# Antibody Fv substitutions against a Burkholderiales acyl carrier protein

Target, an acyl carrier protein from Burkholderiales: MSNKERYDQVFEKCFSVQPGVLDEKFVYNCIPAWDSVGHMGLIAALEEEFDIMMDTEDIIEFGSYTVGIEKLKKYGVDISA

Starting Fv, numbered sequentially along each chain: VH: DVQLQESGPSLVKPSQTLSLTCSVTGDSITRGIWSWIRKFPGNRLEYMGFVSRSGLIFYNPSLKSRISITRDTSKNQYYLDLNSVTTEDTATYYCANYRGSYWGQGTLVTVSA VL: DIVLTQSPATLSVTPGNSVSLSCRASQSVGSELHWYQQKSHESPRLLIKYASERVSGIPSRFSGSGSGTDFTLSINSVETEDFGMYFCQQRGVIPPTFGGGTKLEIK

Predicted complex (target, then binder):
């Protein structure tokens, strides 16, 4: 699977959402499941999927689907590839 | 330089809500992570919670049922509400940035009947 | 929550002597351990960030070391202005937590 497919599947599984909603409007608190508890679950799932450990500040600033794509570049994960 | 200033009442009665404002000057609050921290009598510090640059809010679990942190980007202010206070909430309340390089002067809030 | 245990609780020193303050974490915090000084009626002042990085404007007699769970703040040749409270803080695990503090006082 591509990195984008892996990234999208993590979001879909964590929040029980369809791929079509995953865009720049998919942000923290846009659905009830993406609250602080859901956020930490999302981060843990991404760290496991891509075998990375995110800095705490990157975790707390991971505010949207598209911001997350940019954050992952720092950790050697290129979602567009 | 960034400056932080706490404001609000110095005396609150038990069972009421403690409400504080932090005014930030010298930078937009959307460019920082902003915290509430309190120091109890006896020099114990407690990290209460913070708001991220994108507006994510994190609370200390020990306060989760009573605490609310909000911000108003147009006023460059962020806020603390602590509900159902008791005398054990008597403390000096600080606003500070997440990294701890900027602190307000602190405001003593006494909870007393 | 990560518990930070600072020792000793009080440290009495004659100015000119050197001291070390200990902070021990209940689990690893990597290098996300920071040191503050707080004098009476003042706000905390950040001294050392990321275990060992001295903040700009902090005198060179202050230094930090350690990683993981065991951290030390060293003050070489203590000056009278150094007396006060010292706190460690971790931000490697949410929520951030503080140690109980060490009071540095004149002997």
């Amino acid at each position: 699977m591509s990195n984008k497919e892996r990234y999208d599947q993590v979001f879909e599984k964590c929040f029980s959402v369809q791929p079509g909603v995953l865009d720049e409007k998919f942000v923290y608190n846009c659905i009830p499941a993406w609250d602080s508890v859901g956020h930490m679950g999302l981060i843990a799932a991404l760290e496991e999927e891509f075998d990375i450990m995110m800095d705490t500040e990157d975790i707390i600033e991971f505010g949207s689907y598209t911001v997350g794509i940019e954050k992952l570049k720092k950790y050697g994960v290129d979602i567009s590839a | 330089d960034v400056q932080l200033q706490e404001s609000g009442p110095s005396l609150v009665k038990p069972s009421q809500t403690l409400s504080l404002t932090c005014s930030v000057t010298g930078d937009s609050i959307t460019r920082g992570i902003w915290s509430w921290i309190r120091k109890f009598p006896g020099n114990r510090l407690e990290y209460m919670g913070f708001v991220s640059r994108s507006g994510l809010i994190f609370y200390n679990p020990s306060l989760k049922s009573r605490i609310s942190i909000t911000r108003d980007t147009s006023k460059n202010q962020y806020y603390l509400d602590l509900n159902s206070v008791t005398t054990e909430d008597t403390a000096t309340y600080y606003c500070a940035n997440y990294r701890g390089s900027y602190w307000g002067q602190g405001t003593l809030v006494t909870v007393s009947a | 929550d990560i518990v930070l245990t600072q020792s000793p609780a009080t440290l009495s020193v004659t100015p000119g002597n050197s001291v070390s303050l200990s902070c021990r974490a209940s689990q690893s915090v990597g290098s996300e351990l920071h040191w503050y000084q707080q004098k009476s009626h003042e706000s905390p002042r950040l001294l050392i960030k990321y275990a060992s990085e001295r903040v700009s404007g902090i005198p060179s007699r202050f230094s930090g070391s350690g990683s993981g769970t065991d951290f030390t703040l060293s003050i070489n040749s203590v000056e009278t202005e150094d007396f006060g409270m010292y706190f460690c803080q971790q931000r490697g695990v949410i929520p951030p937590t503080f140690g109980g503090g060490t009071k540095l006082e004149i002997k």

All structures and changes in binding described here were computed, not measured.

## 1. VH Leu56 to Phe

Changing VH Leu56 to Phe, in CDR-H2, weakened the modelled interaction. The leucine had rested against target Tyr28 and His39, whereas the mutant could not be placed with confidence. A rigid ring may have been too bulky here. The starting design remained the incumbent.

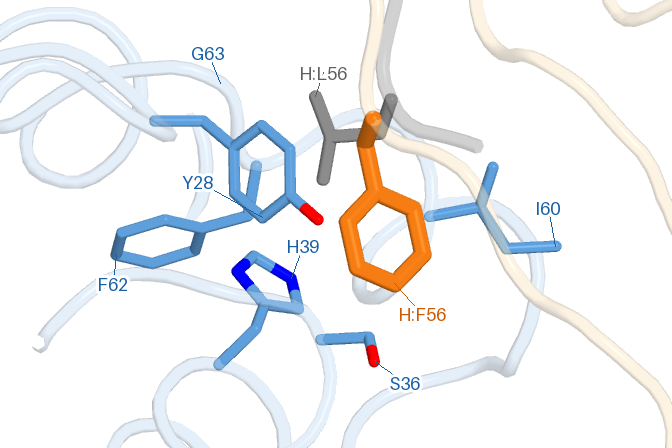
VH Leu56 (gray) to Phe (orange), with target residues in blue, including Tyr28 and His39. Throughout, dashed lines are the polar contacts of just the one model drawn; the discussion ignores those that don't recur across predictions.

## 2. VH Tyr98 to Lys

With VH Tyr98 to Lys, in CDR-H3, the predicted interaction became much weaker. The tyrosine had lain against target Ile60, and no reliable pose emerged without it. A slender, charged lysine is probably a poor replacement for a ring covering a hydrophobic side chain.

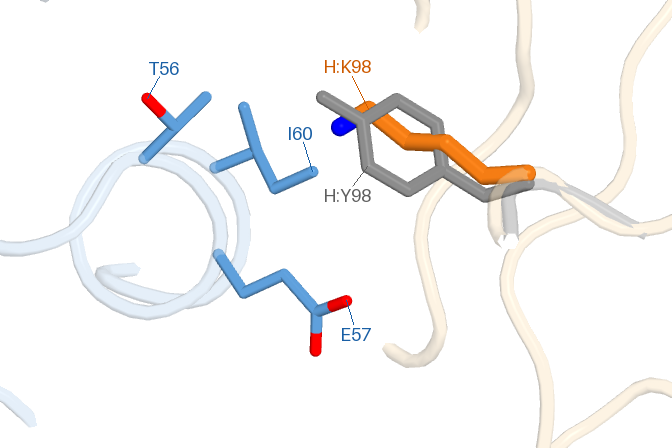
VH Tyr98 to Lys, laid onto the earlier pose, near target Thr56, Glu57 and Ile60.

## 3. VH Ile33 to Glu and VH Tyr98 to Asn

Together, VH Ile33 to Glu and VH Tyr98 to Asn greatly weakened the modelled interaction. Both original residues had contacted target Ile60, and Ile33, in CDR-H1, also met target Glu61. The mutant's placement was uncertain. Repulsion between glutamates and loss of the ring were both plausible causes, but could not be separated.

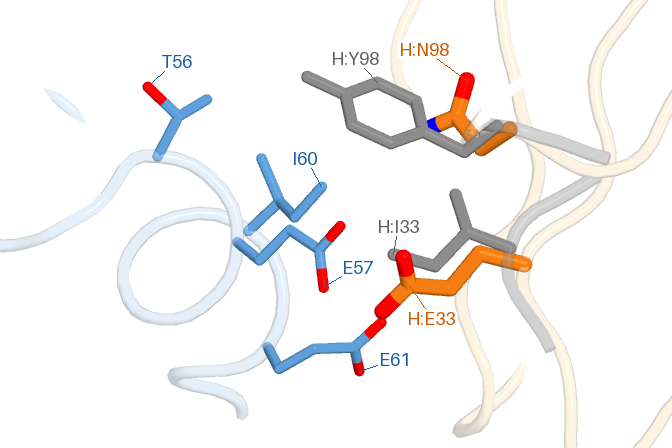
VH Ile33 to Glu and VH Tyr98 to Asn, laid onto the earlier pose, beside target Glu57, Ile60 and Glu61.

## 4. VL Ile94 to Glu

The predicted interaction fell away sharply with VL Ile94 to Glu. This CDR-L3 isoleucine had leaned on target Thr56, while the glutamate mutant found no dependable pose. Burying a carboxylate against an already acidic helix was probably costly.

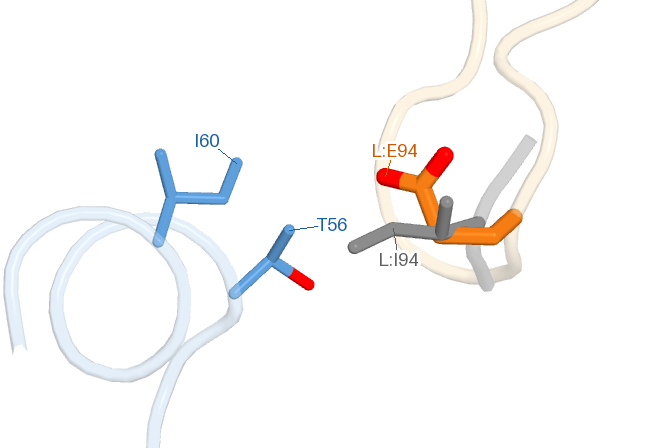
VL Ile94 to Glu, with target Thr56 and Ile60.

## 5. VL Gly92 to Leu

VL Gly92 to Leu left the modelled interaction essentially unchanged. The glycine, in CDR-L3, had made a backbone hydrogen bond to target Thr56, which the leucine only grazed. VL Ile94 also lost that threonine, but VH Ser52 gained a hydrogen bond to target Glu61, perhaps balancing the losses. The substitution was not kept.

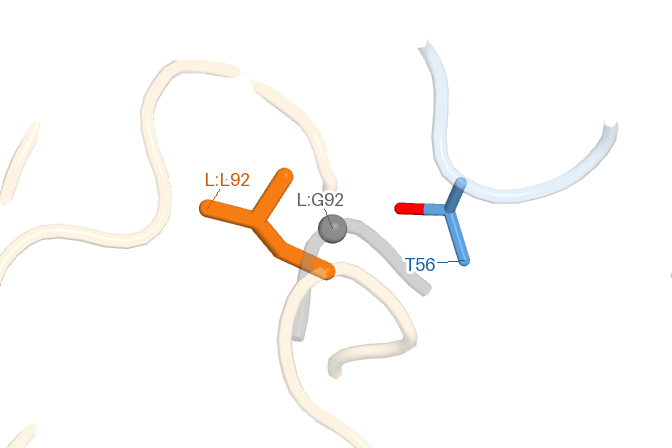
VL Gly92 to Leu, with target Thr56.

## 6. VH Tyr98 to Arg

The mutant carrying VH Tyr98 to Arg had a weaker predicted interaction. The ring's contact with target Ile60 gave way to an unresolved pose. Arginine cost less than lysine had, possibly because its flat guanidinium partly imitates a ring. Neither cation helped, despite the nearby target Glu57, so the starting design stayed.

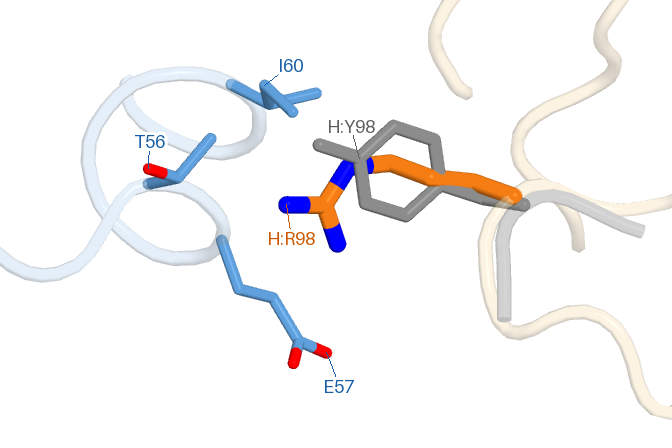
VH Tyr98 to Arg, near target Thr56, Glu57 and Ile60.

## 7. VH Arg53 to Lys

VH Arg53 to Lys, in CDR-H2, strengthened the modelled interaction, and this mutant became the incumbent. Lysine retained the packing and backbone hydrogen bond with target Glu61 but gave up arginine's salt bridge to it.

Elsewhere, VH Ile33 reached target Glu57, VH Ser52 hydrogen-bonded to target Glu61, and VH Phe58 met target Tyr28. VH Leu56 left target His39, while VL Gly92 and Ile94 lost target Thr56. The slimmer side chain may have let the Fv settle differently, with a benefit that outweighed the salt bridge.

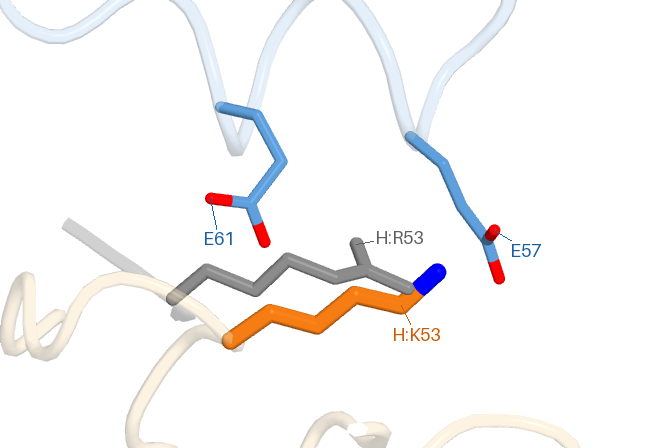
VH Arg53 to Lys, with target Glu57 and Glu61.

## 8. VH Ser52 to Asp

Introducing VH Ser52 to Asp made the predicted interaction far weaker than the incumbent's. This CDR-H2 serine had hydrogen-bonded to target Glu61, and the mutant had no convincing orientation. Aspartate would replace a hydrogen-bond donor with a like charge facing the glutamate.

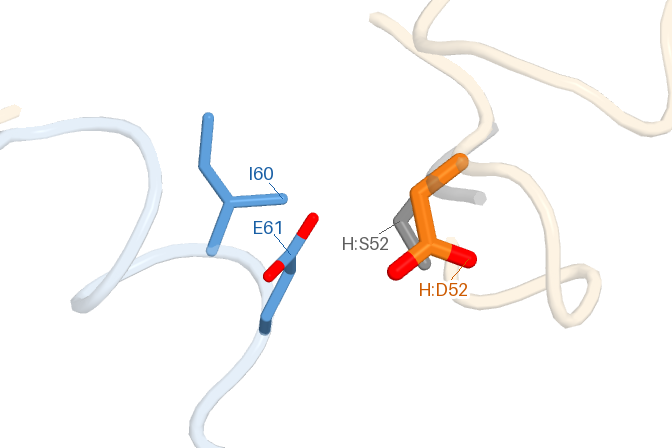
VH Ser52 to Asp, beside target Ile60 and Glu61.

## 9. VH Ser52 to Leu

A large weakening of the modelled interaction followed VH Ser52 to Leu. Again the serine's bond to target Glu61 was sacrificed and the pose became uncertain. Since leucine is neutral, repulsion could not explain both results; the position seemed to need a small hydrogen-bond donor.

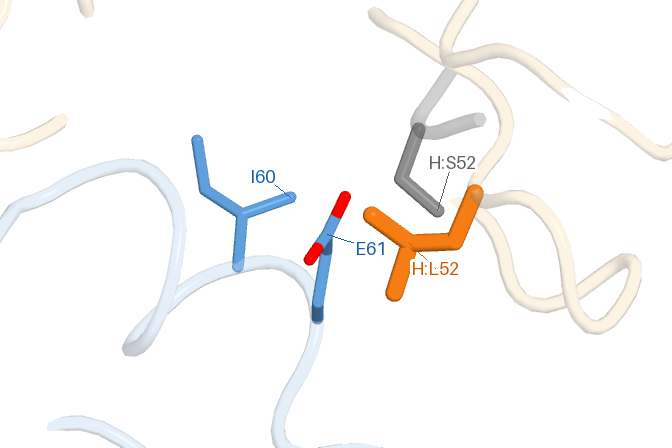
VH Ser52 to Leu, beside target Ile60 and Glu61.

## 10. VH Ile33 to His

The predicted interaction grew stronger with VH Ile33 to His, which joined Lys53 in the incumbent. Isoleucine had simply touched target Glu57 and Ile60. Histidine kept the Ile60 contact and hydrogen-bonded to Glu57, suggesting that a polar ring suited this boundary between hydrophobic and acidic surface.

The gain came despite the loss of backbone hydrogen bonds from VH Ser54 to target Glu61 and from VL Arg91 to target Thr56. VH Tyr98 also slipped off that threonine.

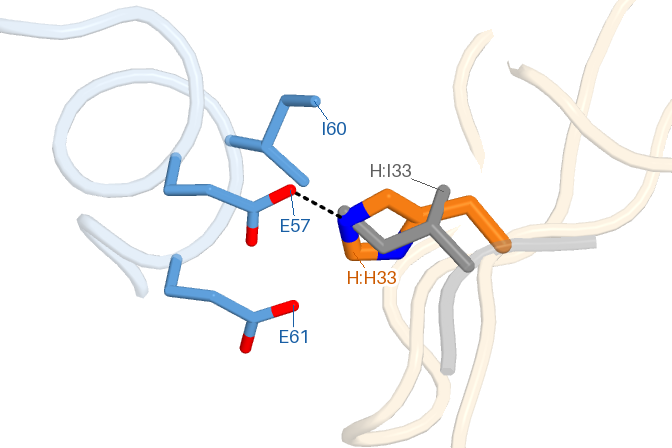
VH Ile33 to His, with target Glu57, Ile60 and Glu61.

## 11. VH Ile57 to Ala

Trimming VH Ile57 to Ala made no appreciable difference to the modelled interaction. This CDR-H2 residue hydrogen-bonded to target Tyr28 through its backbone, which alanine did equally, so the side chain apparently mattered little. Neighbouring VH Leu56 lost contact with target Glu61 and Gly63. The incumbent kept its isoleucine.

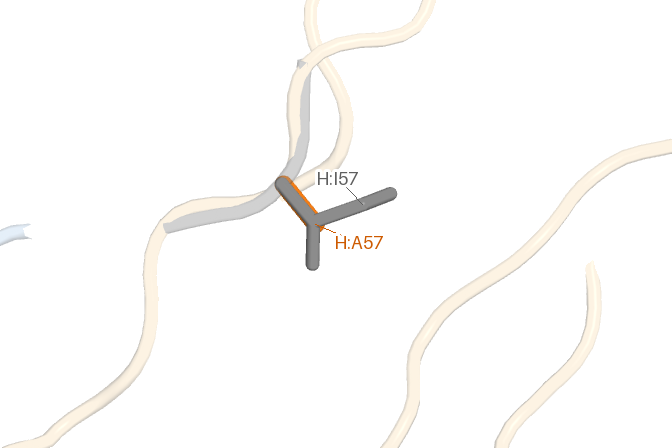
VH Ile57 to Ala, with no target residue close enough to be drawn.

## 12. VH Ser54 to Arg

VH Ser54 to Arg left the predicted interaction much weaker. In the incumbent this CDR-H2 serine hydrogen-bonded to target Glu61; with arginine, the complex could not be modelled reliably. The charge was complementary, but the long side chain probably did not fit where a short hydroxyl had served.

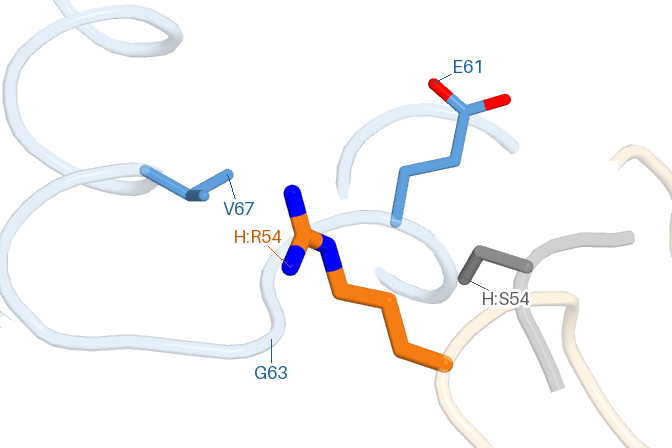
VH Ser54 to Arg, near target Glu61, Gly63 and Val67.

## 13. VH Leu56 to Phe and VL Val93 to Phe

Pairing VH Leu56 to Phe with VL Val93 to Phe severely weakened the modelled interaction. The leucine had nestled against target Tyr28, Glu61 and Gly63, while the valine, in CDR-L3, only brushed target Met40. No trustworthy pose remained. The first mutant cast suspicion on VH Phe56, although this pair alone could not assign the loss.

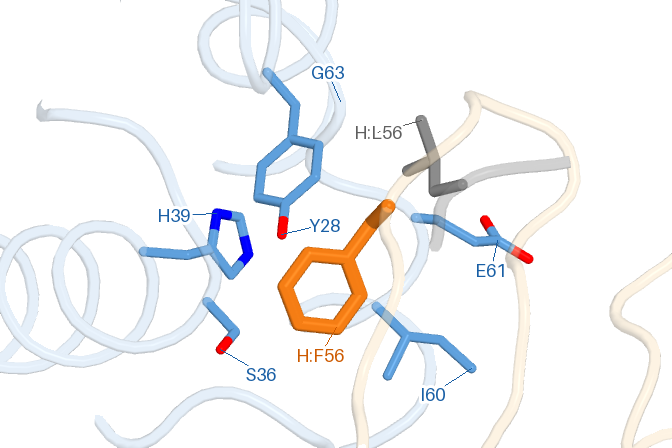
VH Leu56 to Phe, with target residues including Tyr28, Glu61 and Gly63.

## 14. VH Gly32 to Asp and VL Val93 to Phe

Combining VH Gly32 to Asp with VL Val93 to Phe gave a stronger predicted interaction, and both passed into the incumbent. VH position 32, in CDR-H1, made no persistent target contact before or after, and the phenylalanine skimmed target Met40 much as valine had. The contacts did not explain the gain, and neither substitution was tested alone.

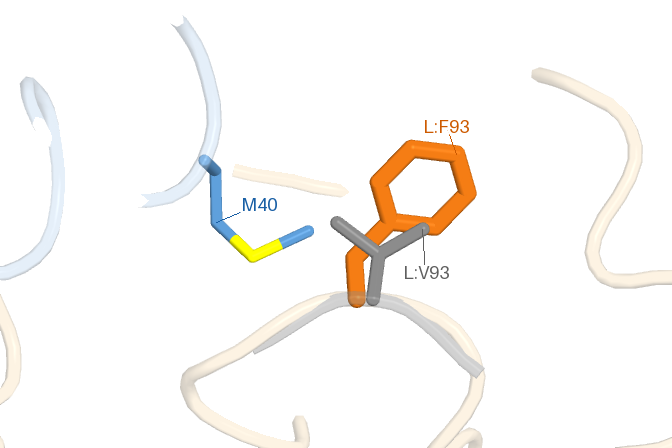
VL Val93 to Phe, with target Met40.

## 15. VH Lys53 to Arg and VH Leu56 to Phe

Restoring VH Lys53 to Arg alongside VH Leu56 to Phe made the modelled interaction far weaker. Lysine had by now formed a salt bridge with target Glu57 and retained its backbone bond to Glu61; arginine offered just a salt bridge to Glu61. Phenylalanine kept target Tyr28 but traded Glu61 and Gly63 for His39 and Ile60.

Further away, VH Tyr59 lost its backbone bond to target Ser36, VH Pro61 left target Val37, and VL Glu32 lost its hydrogen bond to target Thr56. The Fv seemed to have shifted, and neither substitution was kept.

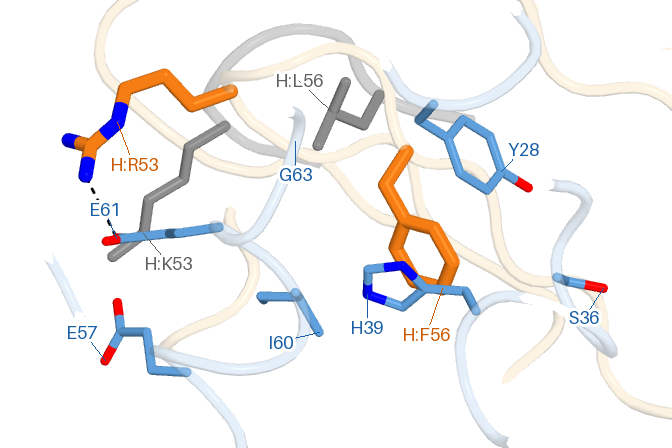
VH Lys53 to Arg and VH Leu56 to Phe, with target residues including Tyr28, His39, Glu57 and Glu61.

## 16. VH Leu56 to Phe

On its own, VH Leu56 to Phe greatly weakened the incumbent's predicted interaction, so it could have accounted for the previous loss. The ring contacted target Tyr28, Ser36, His39 and Ile60, abandoning leucine's hold on Glu61 and Gly63. VH Lys53 lost its backbone bond to target Glu61, VH Phe58 left target Ser36, and VH Lys64 left target Asp35. The ring apparently made its own contacts at its neighbours' expense, and leucine was retained.

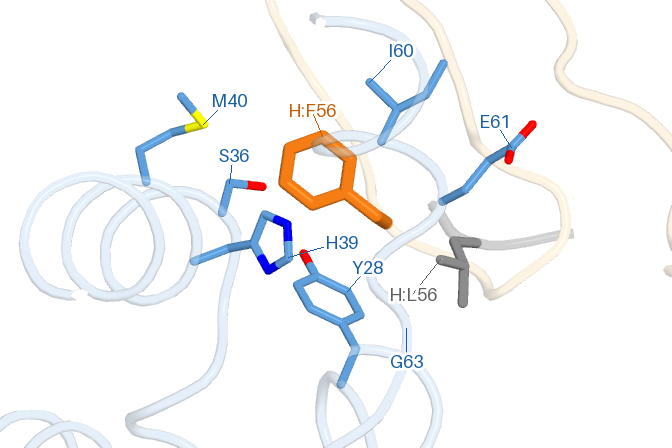
VH Leu56 to Phe, with target residues including Tyr28, Ser36, His39 and Ile60.

## What the target wants from a binder

The best design was mutant 14, carrying VH Gly32 to Asp, Ile33 to His and Arg53 to Lys, plus VL Val93 to Phe. Its modelled interaction was far stronger than the starting design's, and its interface was confidently predicted.

Final Fv: VH: DVQLQESGPSLVKPSQTLSLTCSVTGDSITRDHWSWIRKFPGNRLEYMGFVSKSGLIFYNPSLKSRISITRDTSKNQYYLDLNSVTTEDTATYYCANYRGSYWGQGTLVTVSA VL: DIVLTQSPATLSVTPGNSVSLSCRASQSVGSELHWYQQKSHESPRLLIKYASERVSGIPSRFSGSGSGTDFTLSINSVETEDFGMYFCQQRGFIPPTFGGGTKLEIK

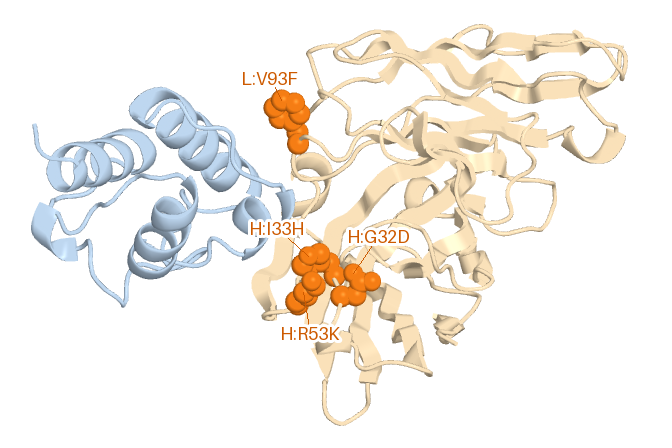
The final complex, with the target pale blue, the Fv pale orange and side chains differing from the start as orange spheres.

The predictions favored hydrophobic and aromatic cover for target Ile60, supplied by VH His33, Phe50, Phe58 and Tyr98 and by VL Ile94, which also met target Met40. The adjacent acids called for well-fitted donors: VH His33 and Lys53 for target Glu57, and the small VH Ser52 and Ser54 for target Glu61. Near target Tyr28, leucine suited VH position 56.

Around this core, the VH Ile57 and Tyr59 backbones bonded to target Tyr28 and Ser36, and VL Glu32 bonded to target Thr56. Framework VH Pro61 and Lys64 met target Val37 and Asp35. Of these peripheral positions, only VH 57 was varied.

The predictions disfavored carboxylates at VH 52 and VL 94, cations replacing VH Tyr98, and extra bulk at VH 52, 54 and 56. On this acidic surface, positive charge was favored only where the side chain also seemed to fit.